Researcher: How does a binder grip a surface that mixes greasy leucines and aromatic rings with charged arginine and lysine? The target is SsuB, an aliphatic sulfonate import ATP-binding protein from Spirochaetota.

Target: MLSIQHAELCYGTKVAFSNFSLEVQEGDMVSIIGKSGCGKTSLLYAIASLLPLSRGAIATQGECSIMFQQDRLLPYKRVLDNVLLGLPKKMEDEAQALLSLVGLEEKTNNFPKQLSGGERQRVALARSLIRKPRLLLLDEPFASLDEMTRERLQDEVKTYVQEHQITLLLVTHSISEAVFMGRRIIVMTKEGISFETENPYHELGDVRSKTQAFELQQTLRLHLGGNR

Starting nanobody: QVQLQESGGGLVQAGGSLRLSCAASGSFIVFAQVTWYRQAPGKQREWVATMLYGPLADYASSVEGRFTLSRDNAKNTVYLQMNSLKPEDTAVYYCNLHLDDQDYWGQGTQVTVSS

Modelled complex:
């Protein structure tokens, strides 16, 4: 589905990341964590073919959709029309269903300026989901949300992605989010993958409360170098 | 410091074509939302088209089907291809780059369409 072989991306002389290799099977759910500035966003842009690699190769199958760290909503379009961007109007019912899924059913006729930052991110998320891509790239999709809203949305997005057999690659700095969303969890550095693990707790209905999930989070924290 | 340079304006007969360019320095245009606006004499500035990324773009109804956005990442430039130009398209065209909650504007380029 996604094959990355020894990928390196540079901005001029500055290396964003190097020596990154990853194989992702169709329908997999992969979380990538890492320190700020290690190239996570640049990696997603490379996978989406928005930036060229300096070395290595990336191969993908089928349509790819990306949710950017910035919402990139059109301010002069209503929320509903932002979700339908580039799509026929016959998909309006699907767009409304997705806006309800992200908790914005009462905001479909609003403009982005009438929304909080977290609400705008949820619109952008709905826009990325409606396309039902074979590969979905999410860049910090839940960062601006309060805890209750974030957990509910994580549940809904995880279910939606699994129901539609979408391959997910999610970038986050939140270890707890990575454990909840990812069947596989990758620790990225500028020099490639420093740690990778399967997440046996991914399919559990109460993953956030399991002791074994806390132990996995502590292991990931150690590999991120977050000693305390 | 982000800076924008528009070019490609000029005088053209109705039905003709022009390609406007918006070249950026100080940042990579791929990380930004790029929007074209235009302003005719005595009128308010109006939205023309916005590029989000790749082929994903939106256009004002008055230009849809005639204008096309594209991007050249190697030149860090966004283009507005304007076909089937009408006298009503006469305006100064401005490029806006939105990045990290900040707006950057070019100086504008004049497009004049004679009948």

Modeller: It must bury hydrocarbon while keeping polar groups paired. All structures and outcomes here are computed, not measured. Numbering runs sequentially along each chain, without an antibody scheme. Mutations are always the binder's, and the residues they contact are the target's.

Researcher: Does Thr50 to Ile with Leu56 to Ala, both in CDR2, outperform the start?

Modeller: No, it is predicted to underperform. Thr50 lies against Leu74 and hydrogen-bonds to Tyr76, while Leu56 covers Leu85. The variant has no reliable pose, but losing a hydroxyl or hydrophobic cover could matter.

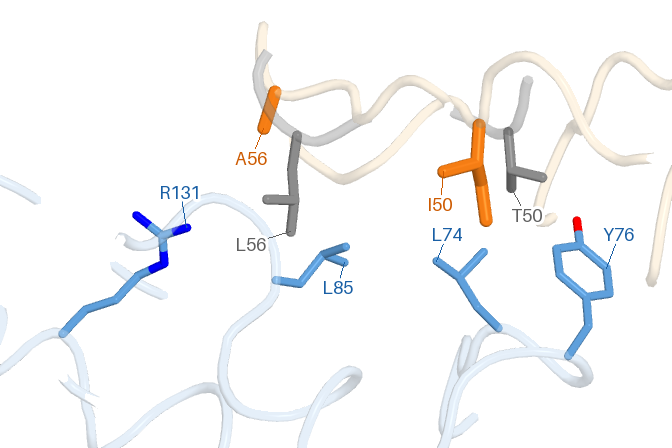
Thr50 to Ile and Leu56 to Ala near target Leu74, Tyr76 and Leu85, with old side chains gray, new ones orange and target residues blue. Only one of the repeated predictions is pictured each time, with dashes for its possible hydrogen bonds; the text goes by what most predictions agree on, which may be fewer bonds.

Researcher: How does Ala32 to Gly, Gln33 to Met and Asp58 to Glu rank?

Modeller: Above the start in predicted binding, so it becomes the working design. In CDR1, two glancing contacts firm up: Gly32 makes a backbone hydrogen bond to Arg72, and Met33 rests on Arg72 and Leu73. Glu58 preserves the Lys77 salt bridge and packing on Leu74 and Leu85. Target Tyr76 loses two hydrogen bonds but gains contact with binder Tyr37. The credit cannot be divided.

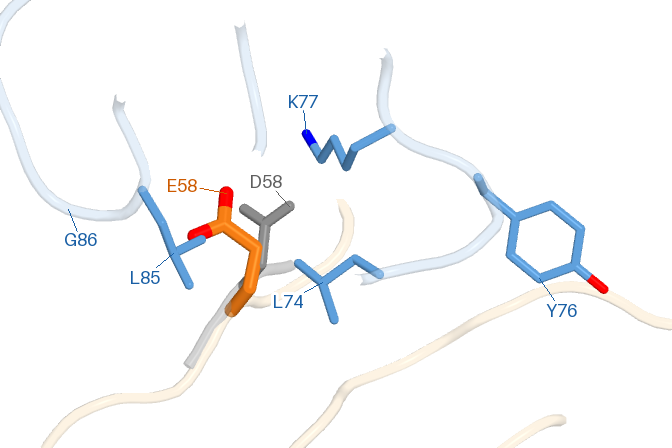
Asp58 to Glu beside target Leu74, Lys77 and Leu85.

Researcher: Is Met33 to Phe with Asp101 to Asn likely to strengthen binding?

Modeller: No, it probably weakens it, and the pose becomes uncertain. A rigid ring may fit Arg72 and Leu73 less well than flexible methionine, though CDR3's Asp101, which grazes Gln70, also loses its charge.

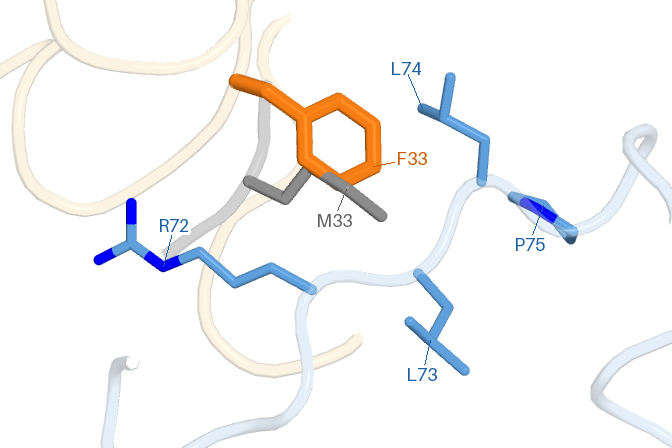
Met33 to Phe beside target Arg72 and Leu73.

Researcher: Is Gly32 to Glu with Thr50 to Tyr harmful or helpful?

Modeller: Very harmful in the prediction, with no dependable pose. Both add bulk, perhaps crowding Gly32's backbone bond to Arg72 or Thr50's seat on Leu74.

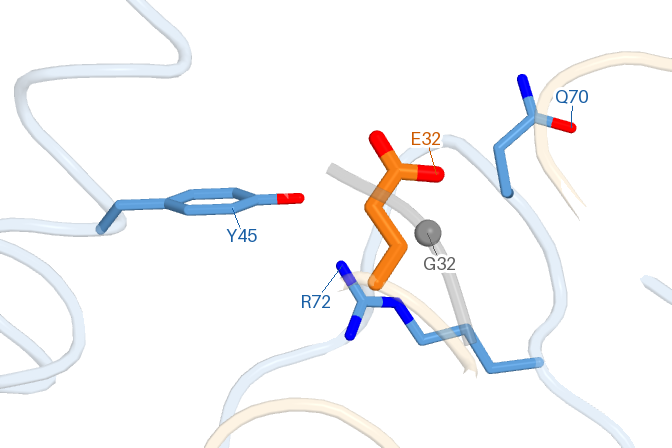
Gly32 to Glu, overlaid on the earlier design's pose, near target Tyr45, Gln70 and Arg72.

Researcher: Does Gly32 to His with Tyr53 to Gln raise, lower or preserve binding?

Modeller: It lowers predicted binding sharply, leaving the pose unresolved. Histidine may obstruct the approach to Arg72, and polar glutamine seems a poor substitute for Tyr53's ring against Leu50, Ile66 and Phe68.

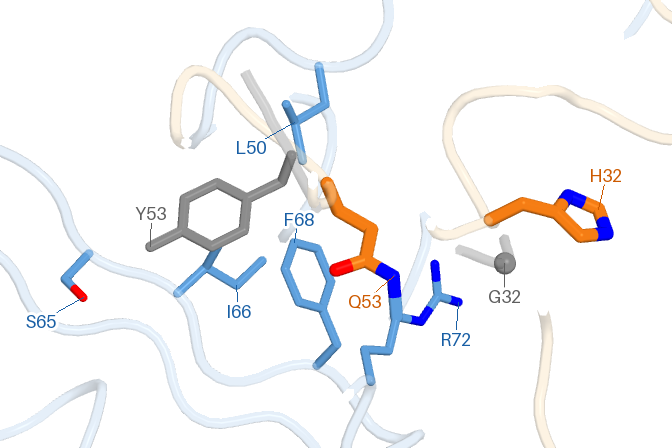
Tyr53 to Gln and Gly32 to His near target Leu50, Ile66, Phe68 and Arg72.

Researcher: What do Phe28 to Val and Leu56 to Phe do to target engagement?

Modeller: They probably weaken it. Valine, perhaps too short, loses Phe28's contact with Tyr11, and Phe56 meets Arg131 instead of Leu85. Two hydrophobic contacts disappear together.

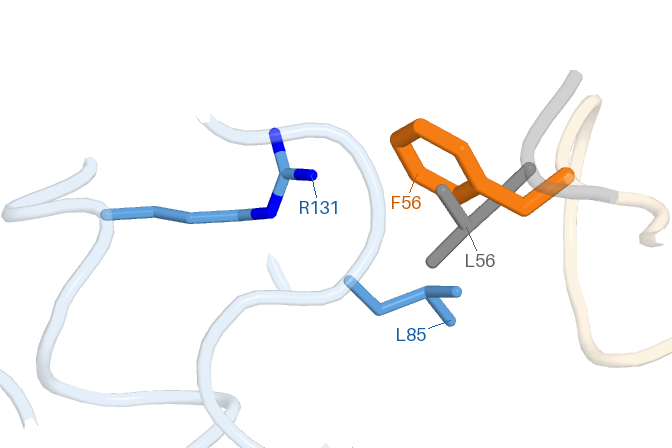
Leu56 to Phe near target Leu85 and Arg131.

Researcher: Do Val30 to Ile, Thr50 to Leu and Tyr53 to Phe outperform the working design?

Modeller: No, they are predicted to underperform badly. Val30 nestles against Tyr45, Leu50 and Leu51, Thr50 against Leu74, and Tyr53 against Leu50, Ile66 and Phe68. Greasier side chains might seem suitable, but no trustworthy pose emerges to explain the loss.

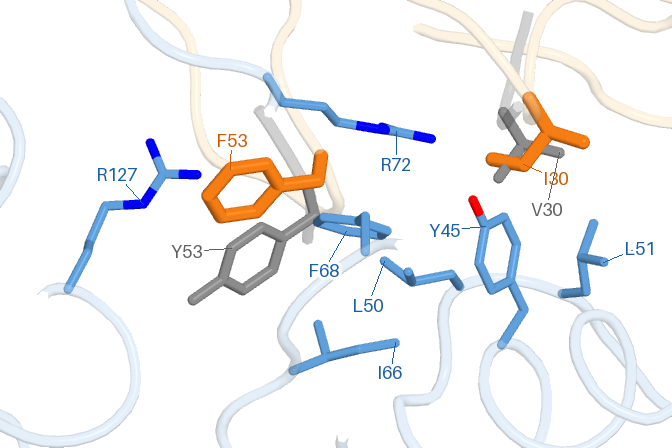
Val30 to Ile and Tyr53 to Phe near target Tyr45, Leu51, Ile66 and Phe68.

Researcher: Where does Leu52 to Val with Ala57 to Ile rank?

Modeller: Far above the working design in predicted binding, and it takes over. Val52 keeps its packing and backbone bond with Arg72 but releases Leu74 and Leu85. Ile57 makes no lasting contact. Binder Leu56 now reaches Arg127, while binder Trp47 and Thr50 regain hydrogen bonds to Tyr76 as binder Tyr37 leaves it. CDR2 may settle better, through either mutation.

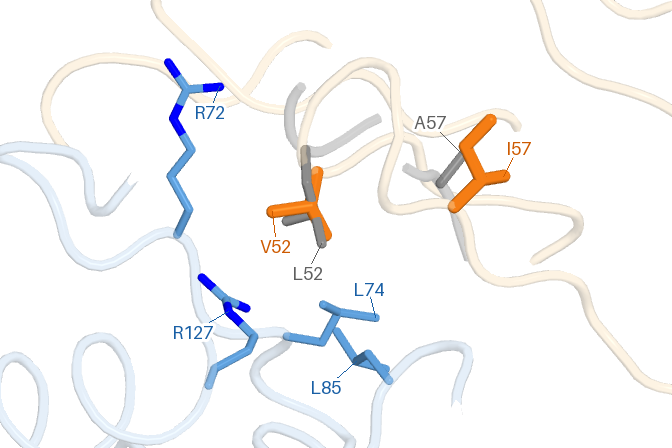
Leu52 to Val and Ala57 to Ile near target Arg72, Leu85 and Arg127.

Researcher: Is Phe31 to Met with Val52 to Ser likely to strengthen binding?

Modeller: No, it probably weakens it greatly, and no convincing pose remains. Methionine lacks the flat ring that meets Tyr11 and Tyr45, and serine offers less hydrocarbon to Arg72.

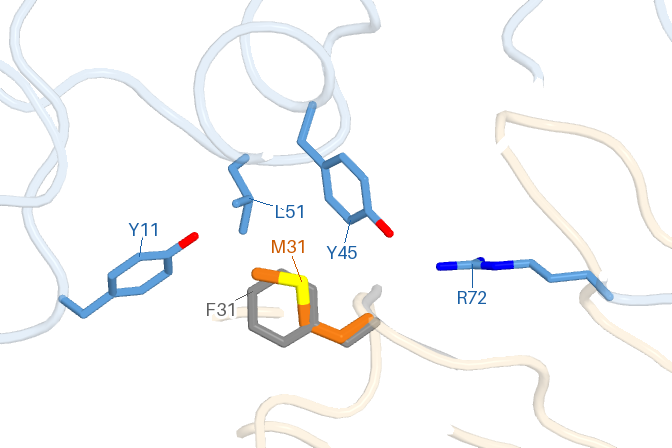
Phe31 to Met beside target Tyr11, Tyr45 and Leu51.

Researcher: Are Phe28 to Leu and Tyr53 to Leu harmful or helpful?

Modeller: Harmful, by prediction. Leu28 still touches Tyr11, but Leu53 keeps only Phe68, giving up Leu50 and Ile66. Binder Val52 gains Leu85, while Leu56 loses Arg127. The reduced coverage at 53 is a plausible cause.

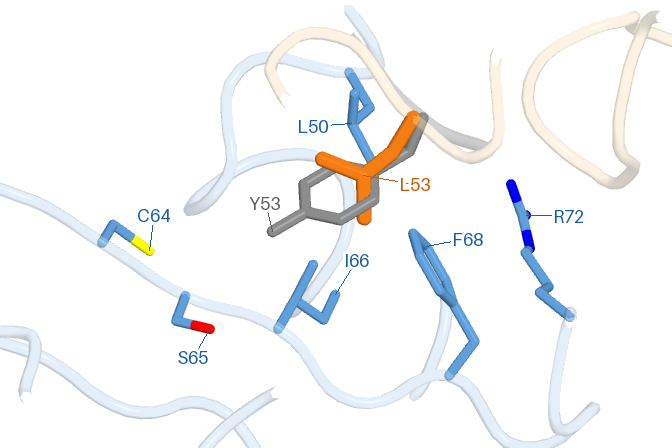
Tyr53 to Leu near target Leu50, Ile66 and Phe68.

Researcher: Does Phe28 to Leu with Thr35 to Asn raise, lower or preserve binding?

Modeller: It raises predicted binding and becomes the working design. Leucine meets Tyr11 as phenylalanine does, and neither residue at 35 steadily touches the target, so the contacts don't explain the gain.

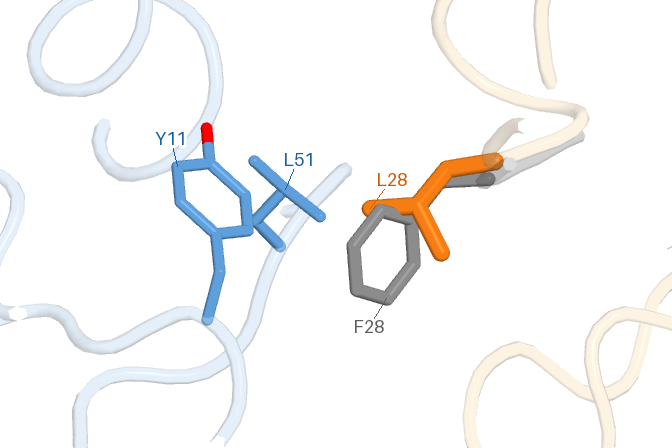
Phe28 to Leu beside target Tyr11 and Leu51.

Researcher: What follows for engagement from Leu28 to Phe with Tyr53 to Phe?

Modeller: It is probably weaker. Position 28 stays on Tyr11, while Phe53 holds Ile66 and Phe68 but loses Leu50. Tyrosine's hydroxyl may supply useful reach, although the reversal at 28 could contribute.

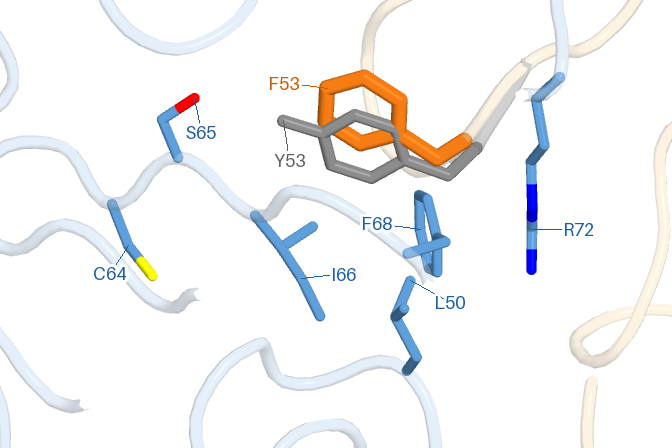
Tyr53 to Phe near target Leu50, Ile66 and Phe68.

Researcher: Do Val30 to Ile, Tyr53 to Leu and Asp100 to His outperform the working design?

Modeller: No, predicted binding is far weaker. Ile30 keeps valine's contacts, but Leu53 again holds only Phe68. His100 retains the backbone bond to Gln70 and trades the other hydrogen bond for packing. Binder Leu56 loses Arg127, and binder Asp101 approaches Asp71, a likely repulsion.

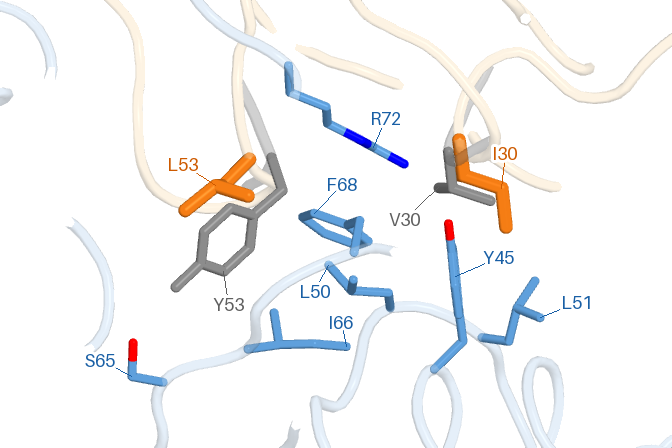
Val30 to Ile and Tyr53 to Leu near target Tyr45, Leu51 and Phe68.

Researcher: How does Leu28 to Met with Val52 to Tyr rank?

Modeller: Far below the working design in predicted binding, without a credible pose. Tyrosine may be too large for valine's place against Arg72, though replacing Leu28 on Tyr11 could also cost something.

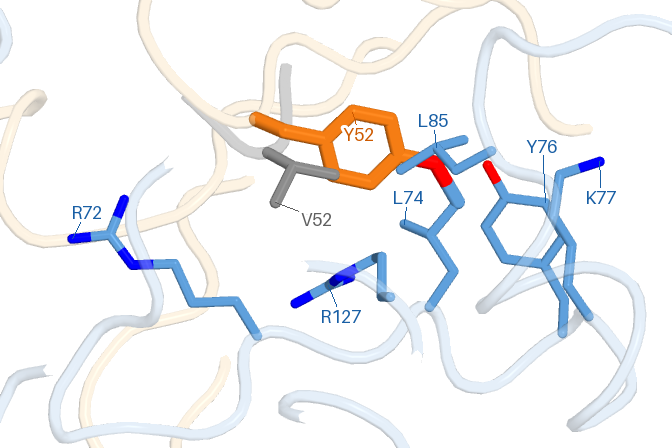
Val52 to Tyr near target Arg72, Leu74 and Leu85.

Researcher: Is Val30 to Phe with Thr50 to Asp likely to strengthen binding?

Modeller: No, it probably weakens it. Phe30 adds Leu50 to valine's contacts, and binder Met33 and Val52 gain packing, but Leu28 and Phe31 both lose Tyr11, and Glu58 loses Leu74. The ring may displace CDR1, while Asp50 puts a charge against greasy Leu74.

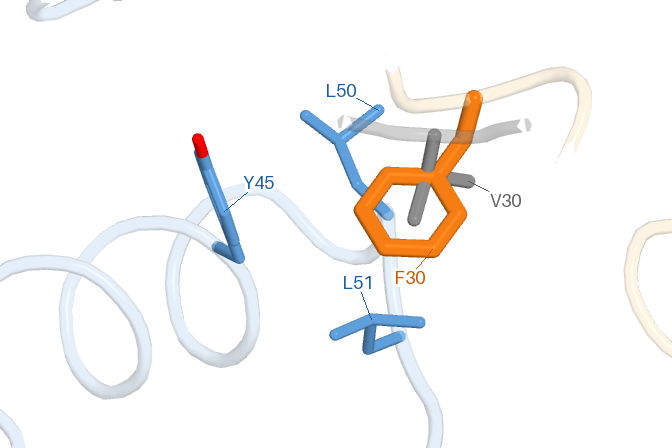
Val30 to Phe beside target Tyr45, Leu50 and Leu51.

Researcher: Which design is best overall?

Modeller: The one carrying Leu28, Gly32, Met33, Asn35, Val52, Ile57 and Glu58. It has a confidently modelled interface and far better predicted binding than the start.

Final nanobody: QVQLQESGGGLVQAGGSLRLSCAASGSLIVFGMVNWYRQAPGKQREWVATMVYGPLIEYASSVEGRFTLSRDNAKNTVYLQMNSLKPEDTAVYYCNLHLDDQDYWGQGTQVTVSS

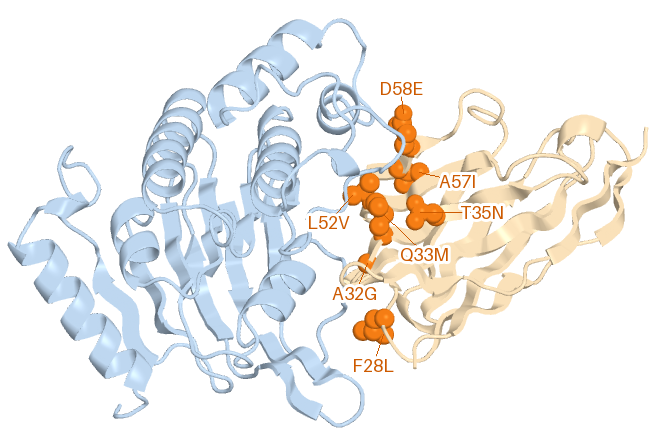
The final complex, with the target pale blue, the binder pale orange and side chains differing from the start as orange spheres.

Researcher: What does this target want from a binder?

Modeller: The predictions favor backbone hydrogen bonds to target Arg72 from binder positions 30, 31, 32 and 52, with glycine at 32, compact valines at 30 and 52, and flexible Met33 alongside. Leu28 and aromatic Phe31 cover target Tyr11, Tyr53 spans target Leu50, Ile66 and Phe68, and small Thr50 and aliphatic Leu56 meet target Leu74 and Leu85. Acidic Glu58 pairs with target Lys77, and Asp100 bonds to target Gln70.

Since every trial combines mutations, individual preferences remain inferences. Still, the predictions disfavor bulk at binder positions 30, 32 and 52, replacing Thr50 or Tyr53, and side chains that lose touch with target Tyr11.